# Shaping a minibinder for an archaeal rubredoxin-like protein

The surface this binder covers combines a stretch of β-sheet with loops rich in lysine and arginine. It belongs to a rubredoxin-like domain-containing protein from Archaea.

Target sequence: MPLKIPESMDTCLYFTNRSVGEGQVMAWVYRKPCPQCKKATMGKPVVKGKVKSRATEYVCPVCGYTEQKTEHEESLNLEAQYTCPECGKQGESSAPYKRKKYKGVLSFVVECVHCQALIPVTKKLKKIKYTKKN

Starting binder, 93 residues: GNELFIEFLKKLKYYLINNSEITKFIAKGENLTITLIYYKEEEIVTATAEINGKEFPLLKFELDEDDPDMTLSDLLEEFFYVLYEVFIQYILQ

Predicted structure:
């Protein structure tokens, strides 16, 4: 089935759209449904209307079920739509929501379905590219 | 041209890092509105585009304390990357 691009920020934990070489990658991570009650998605705790992004746990806002941060995040997938920087073809792929070293840089790495090239979504942004002068 | 825009981005970055009272930035064009929000207390940035009345997510990024290389400066770099890409793709074209 085709990947579904998030329609709002409330449905995802992570979203990015960036250039990779001559290609492009749009990538995201959906919130996971609560495995206990299935009535809400898991998220960081909210205290006095503010998300506690530094919390070490994810919670269900309906039933209170909790998971440790690392355990929860390792259960998630990064989904991506891309224009491959190697072959130029458009595709969709997924990878674990876990950064690993790719050519010395921490990245999420997805694989092109057409040419099997590895497409990195780097942890830090590349420098802003400027148009050529004259 | 692009040189003026790059200089604008540098000034905005300096301003946000040193004067954290500004948490929302809106760029408007003819059929495009970009809203960047820095949720200071939550340490989250988001960006959305509105194109012909329809909203699209562009960026959701939060500070990751488990990563020793992740800083507030990195969070703001995500802001500038998204703003730059949108400016090139939707405003200059």
């Amino acid at each position: 089935m085709p990947l579904k691009i998030p329609e709002s920020m409330d449905t995802c934990l992570y979203f990015t759209n960036r250039s990779v070489g001559e290609g492009q990658v749009m990538a995201w991570v959906y919130r996971k449904p609560c495995p206990q009650c299935k009535k809400a998605t898991m998220g960081k705790p909210v205290v006095k209307g503010k998300v506690k992004s530094r919390a070490t746990e994810y919670v269900c806002p309906v039933c209170g079920y909790t998971e440790q941060k690392t355990e929860h995040e390792e259960s998630l997938n990064l989904e991506a739509q891309y224009t491959c920087p190697e072959c130029g073809k458009q595709g969709e792929s997924s990878a674990p929501y876990k950064r690993k070293k790719y050519k010395g840089v921490l990245s999420f790495v997805v694989e092109c379905v057409h040419c099997q090239a590895l497409i990195p979504v780097t942890k830090k942004l590349k420098k802003i590219k400027y148009t050529k002068k004259n | 041209g692009n040189e003026l825009f790059i200089e604008f981005l540098k000034k905005l970055k300096y301003y946000l890092i040193n004067n954290s009272e500004i948490t929302k930035f809106i760029a408007k064009g003819e059929n495009l509105t970009i809203t960047l929000i820095y949720y200071k207390e939550e340490e989250i940035v988001t960006a959305t585009a509105e194109i012909n009345g329809k909203e699209f997510p562009l960026l959701k990024f939060e500070l990751d304390e488990d990563d020793p290389d992740m800083t507030l400066s990195d969070l703001l770099e995500e802001f500038f990357y998204v703003l730059y890409e949108v400016f090139i793709q939707y405003i200059l074209q």

Every structure and binding outcome here is computed, not measured. Replacements are always in the binder, and each design is compared with the reference, the best design so far.

## Glycine in place of Asp74, lysine in place of Tyr81

How do glycine and lysine fare in the binder's second helix? They bring a predicted loss, with no reliable binding pose. Tyr81 lies against target Arg18 and Leu125 and hydrogen-bonds to the Ser19 backbone. Lysine may be repelled there, or glycine may loosen the helix.

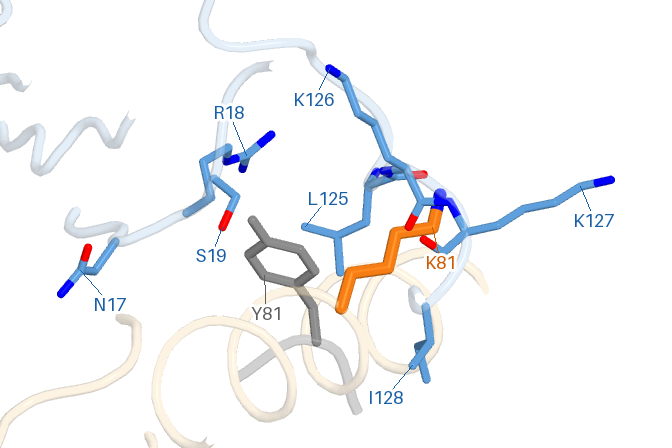
Lysine (orange) in place of Tyr81 (gray), overlaid on the reference pose, with target Arg18, Ser19 and Leu125 in blue. Throughout, dashed lines are the polar contacts of just the one model drawn; the text goes by what most predictions agree on, which may be fewer bonds.

## Alanine in place of Val82

What does a smaller side chain do in this helix? The result is a predicted gain and a new reference. Valine has no steady contact and alanine only grazes target Asn17, so the benefit may be indirect: the binder shifts, and its Glu78 hydrogen-bonds to target Thr16.

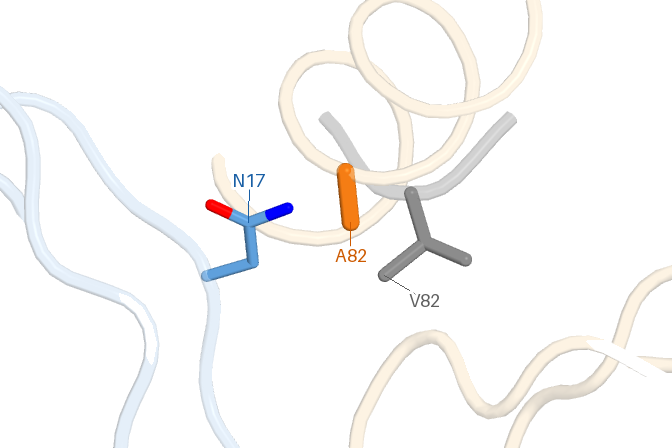
Alanine in place of Val82, overlaid on the new pose beside target Asn17.

## Lysine in place of Glu42, asparagine in place of Glu85

What follows from replacing these two acids? A loss is predicted. Asn85 hydrogen-bonds to the target's Asn17 backbone, but loop position 42 gives up target Lys50, Val51 and Ser53, perhaps through repulsion between lysines.

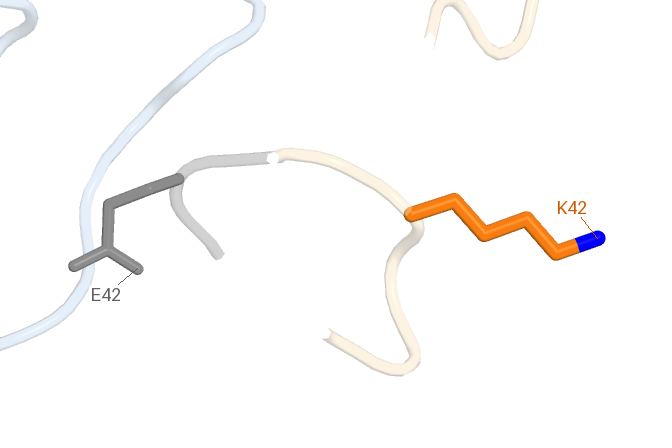
Lysine in place of Glu42, overlaid on the new pose, with no target residue close enough to draw.

## Glutamine in place of Glu43 and Glu78, aspartate in place of Tyr84

And if two acids become amides while another acid appears? This design makes a predicted gain and becomes the reference. Gln43 trades a salt bridge with target Arg54 for a hydrogen bond and packing. Gln78 loses the bridge to target Arg18, keeps Thr16 and meets Leu125. Position 84 has no steady contact either way, and no single replacement can take the credit.

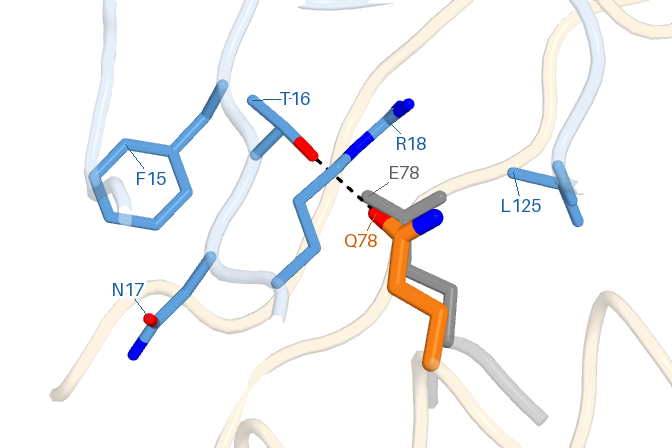
Glutamine in place of Glu78, near target Thr16, Arg18 and Leu125.

## Glutamine in place of Glu42, proline in place of Asp74, aspartate in place of Glu85

How does a loop amide combine with two helix replacements? The predicted loss is large. Position 42 loses its backbone hydrogen bond to target Ser53. The helix positions have little contact to lose, although proline may distort the helix.

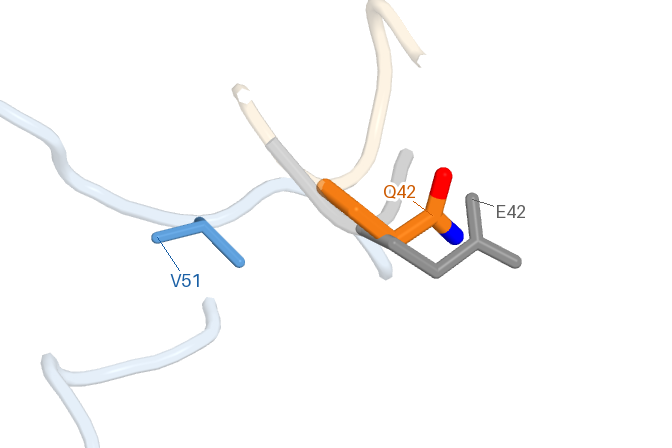
Glutamine in place of Glu42, overlaid on the new pose beside target Val51.

## Glutamate in place of Gln43, aspartate in place of Leu59

What about acids on the fourth and fifth strands? A large predicted gain makes this the reference. Glu43 recovers the salt bridge to target Arg54. Where leucine brushes target Met9 and Phe15, Asp59 hydrogen-bonds to Thr16 and rests against Leu125. The binder also shifts, pairing its Leu58 backbone with target Asn17 and setting its Phe61 against target Lys123 and Lys124. The added strand pairing may contribute.

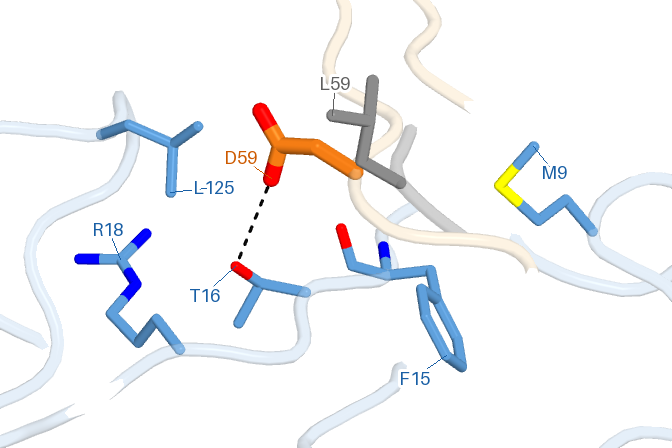
Aspartate in place of Leu59, near target Phe15, Thr16 and Leu125.

## Glutamine in place of Glu42, tyrosine in place of Glu43, arginine in place of Lys60, histidine in place of Asp84

What happens when four charged residues change together? They give a large predicted loss, and no dependable pose. The acids that bridge to target Arg54 and Lys127 are gone, and arginine may fit poorly where Lys60 meets the target backbone.

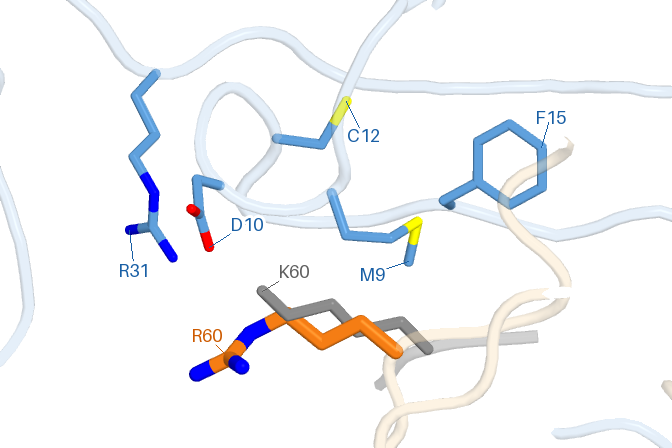
Arginine in place of Lys60, near target Met9, Cys12 and Arg31.

## Methionine in place of Pro57

Does a longer side chain matter on the fifth strand? Predicted binding is about the same, so proline stays. Methionine keeps target Met9 and Phe15 and adds Pro6, Glu7 and Ser8, but wider contact brings no clear benefit.

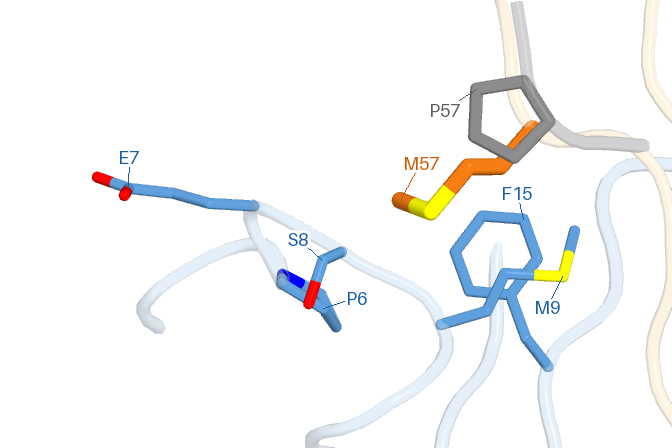
Methionine in place of Pro57, near target Pro6, Met9 and Phe15.

## Asparagine in place of Lys60

How does a short, neutral side chain compare here? It causes a large predicted loss, leaving the pose uncertain. Lys60 pairs its backbone with target Phe15 and hydrogen-bonds to the backbone of Met9 and Cys12. Asparagine probably cannot reach those last two, which seems to outweigh any relief from the like charge of target Arg31.

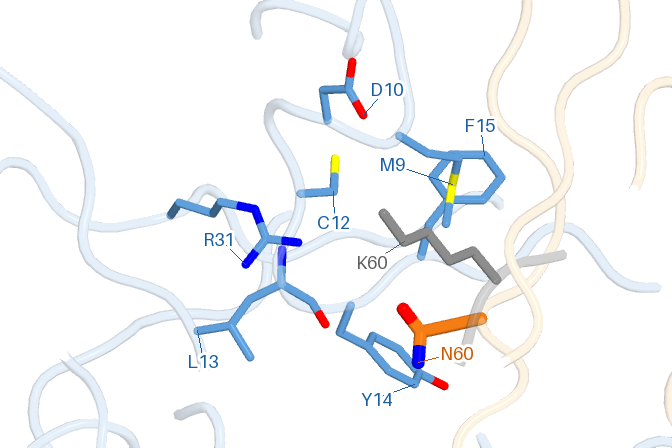
Asparagine in place of Lys60, near target Met9, Cys12, Phe15 and Arg31.

## Leucine in place of Asp59, aspartate in place of Glu65 and Tyr81

Suppose leucine returns alongside two new aspartates: what then? The outcome is a large predicted loss. Position 59 loses target Thr16, Asp65 leaves target Lys69 for Arg54, and Asp81 leaves target Lys126 and Lys127 for Arg18 and Ser19. The shifted binder also loses its backbone pairing with target Asn17, a plausible part of the cost.

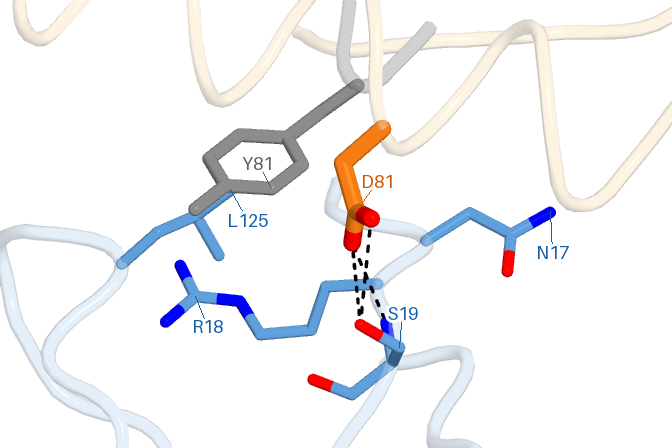
Aspartate in place of Tyr81, overlaid on the new pose near target Arg18, Ser19 and Leu125.

## Tyrosine in place of Pro57 and Glu65, glycine in place of Lys60, glutamate in place of Gln78

What comes of changing strand, loop and helix at once? A large loss is predicted, with no trustworthy pose. Removing Lys60 could be enough, given the asparagine result, though Glu65's salt bridge to target Lys69 also goes.

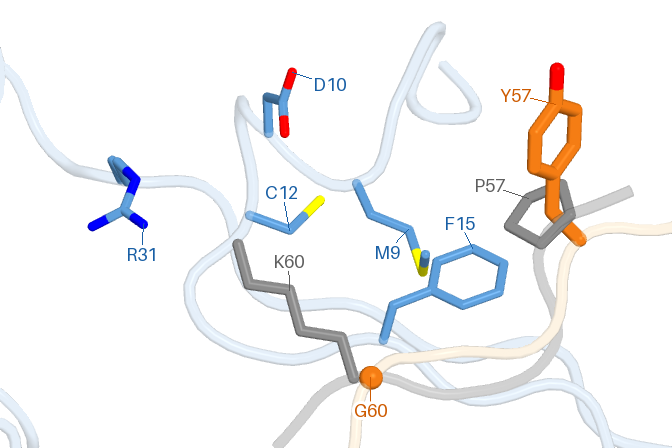
Glycine in place of Lys60 and tyrosine in place of Pro57, overlaid on the reference pose near target Met9 and Phe15.

## Methionine in place of Pro57, isoleucine in place of Leu58, glutamate in place of Asp67, lysine in place of Asp69

How does methionine fare with three companions? Together they yield a predicted gain and become the reference. Met57 adds target Pro6 and Ser8, while Ile58 keeps the pairing with target Asn17. Glu67 adds packing to the salt bridge with target Lys123, and position 69 loses its bridge to target Arg54. Methionine alone changes little, so the others probably contribute.

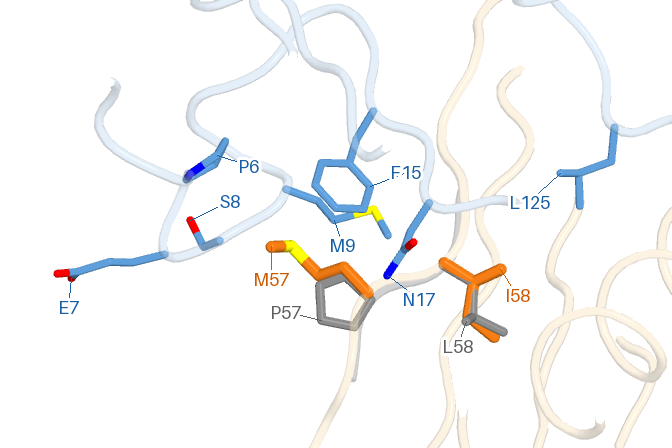
Methionine in place of Pro57 and isoleucine in place of Leu58, near target Met9, Phe15 and Asn17.

## Histidine in place of Glu42

What does histidine do in this loop? Predicted binding holds level, and the reference stands. His42 keeps target Val51 but loses Lys50 and Ser53. New hydrogen bonds from binder Glu41 and Glu43 may compensate.

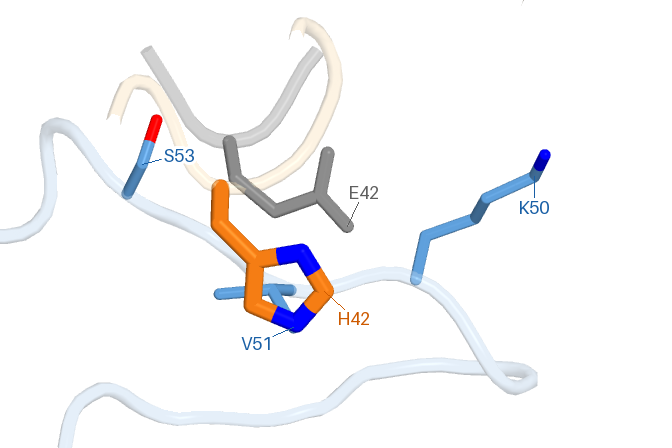
Histidine in place of Glu42, near target Lys50, Val51 and Ser53.

## Tyrosine in place of Ile58, tryptophan in place of Tyr81, leucine in place of Glu85

How are two larger side chains and a leucine received? With a large predicted loss. Positions 58 and 81 keep their partners, whereas Leu85 loses the hydrogen bonds to target Ser19 and the salt bridge to Lys127. That makes leucine the likeliest cause, though added bulk may matter too.

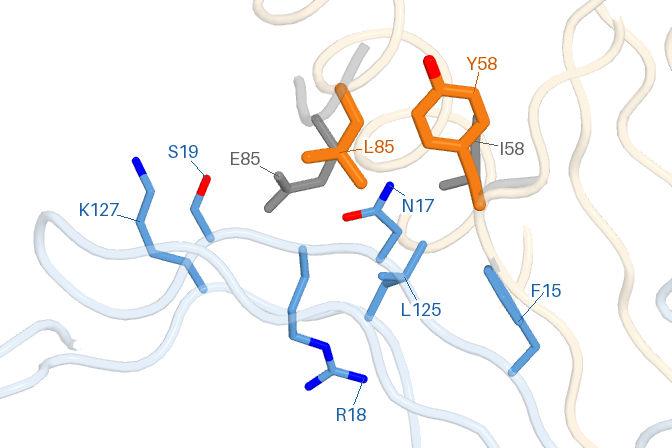
Leucine in place of Glu85 and tyrosine in place of Ile58, near target Asn17, Ser19 and Lys127.

## Threonine in place of Glu42, aspartate in place of Glu65, leucine in place of Tyr81

And three smaller side chains? The prediction hardly moves, so the reference stays. Thr42 holds target Val51, Asp65 still bridges to target Lys69, and Leu81 covers target Leu125 through Lys127, suggesting that the aromatic ring is dispensable.

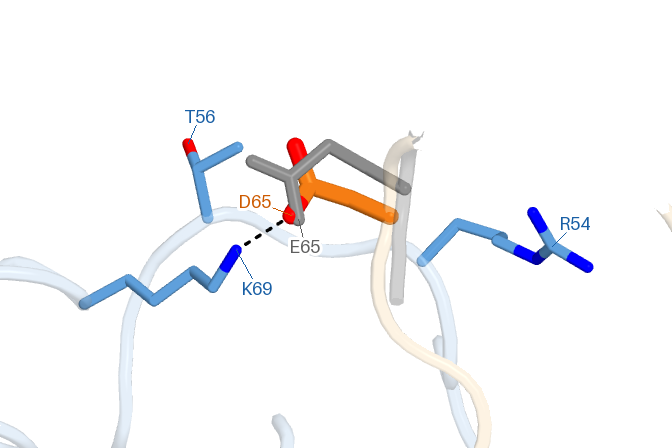
Aspartate in place of Glu65, near target Arg54, Thr56 and Lys69.

## Leucine in place of Glu65, arginine in place of Glu67, aspartate in place of Glu85

What if three glutamates each change differently? A large predicted loss follows. The loop positions give up salt bridges to target Lys69 and Lys123, and Asp85 exchanges target Lys127 for Lys124. A less acidic loop probably suits this basic patch poorly.

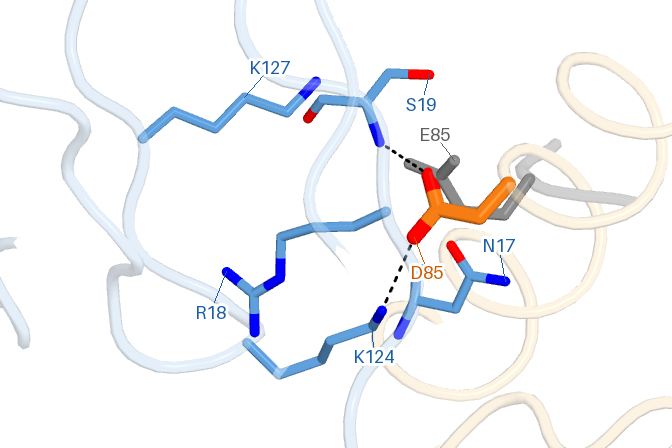
Aspartate in place of Glu85, near target Arg18, Ser19, Lys124 and Lys127.

## Leucine in place of Asp59

What does this leucine do by itself? Predicted binding is essentially unchanged, and aspartate stays. Leucine loses the hydrogen bond to target Thr16 but still touches Leu125. That bond appears dispensable here, even though it first arrives as part of a large predicted gain.

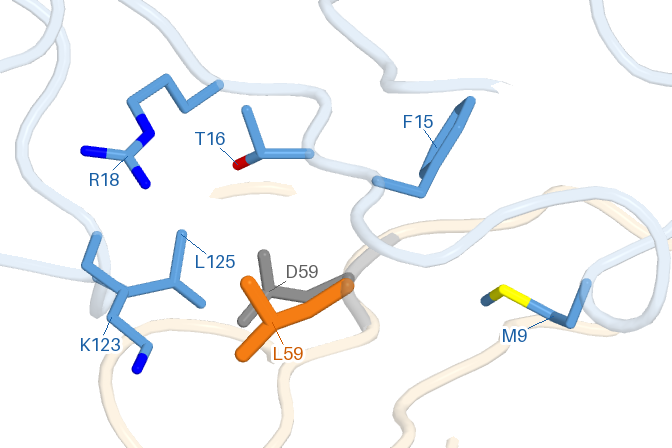
Leucine in place of Asp59, near target Thr16 and Leu125.

## What the target wants from a binder

The best design, a large predicted gain over the start, carries Met57, Ile58, Asp59, Glu67, Lys69, Gln78, Ala82 and Asp84, and its interface is modelled with confidence.

Its sequence: GNELFIEFLKKLKYYLINNSEITKFIAKGENLTITLIYYKEEEIVTATAEINGKEFMIDKFELDEDEPKMTLSDLLEQFFYALDEVFIQYILQ

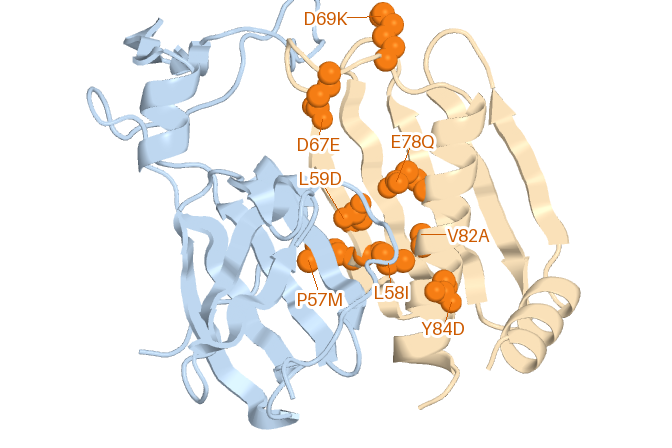
The whole complex, target pale blue and binder pale orange, with side chains that differ from the start as orange spheres.

The predictions favor a binder strand whose backbone pairs with target Phe15 and Asn17. Binder Lys60 is the clearest side-chain requirement, flanked by nonpolar packing at positions 57 and 61. Position 59 accepts aspartate or leucine in the final setting.

Around that strand, they favor acids facing the target's positive charges, at binder positions 41, 43, 64, 65, 67, 84 and 85, although that evidence comes from contacts and combined replacements. The helix suits a small residue at 82 and tyrosine or leucine at 81, while loop position 42 tolerates histidine or threonine.

Above all, the predictions argue against replacing binder Lys60. Less directly, they discourage positive charge at 42 or 67, charged residues at 81, glycine or proline at 74, and giving up Glu85.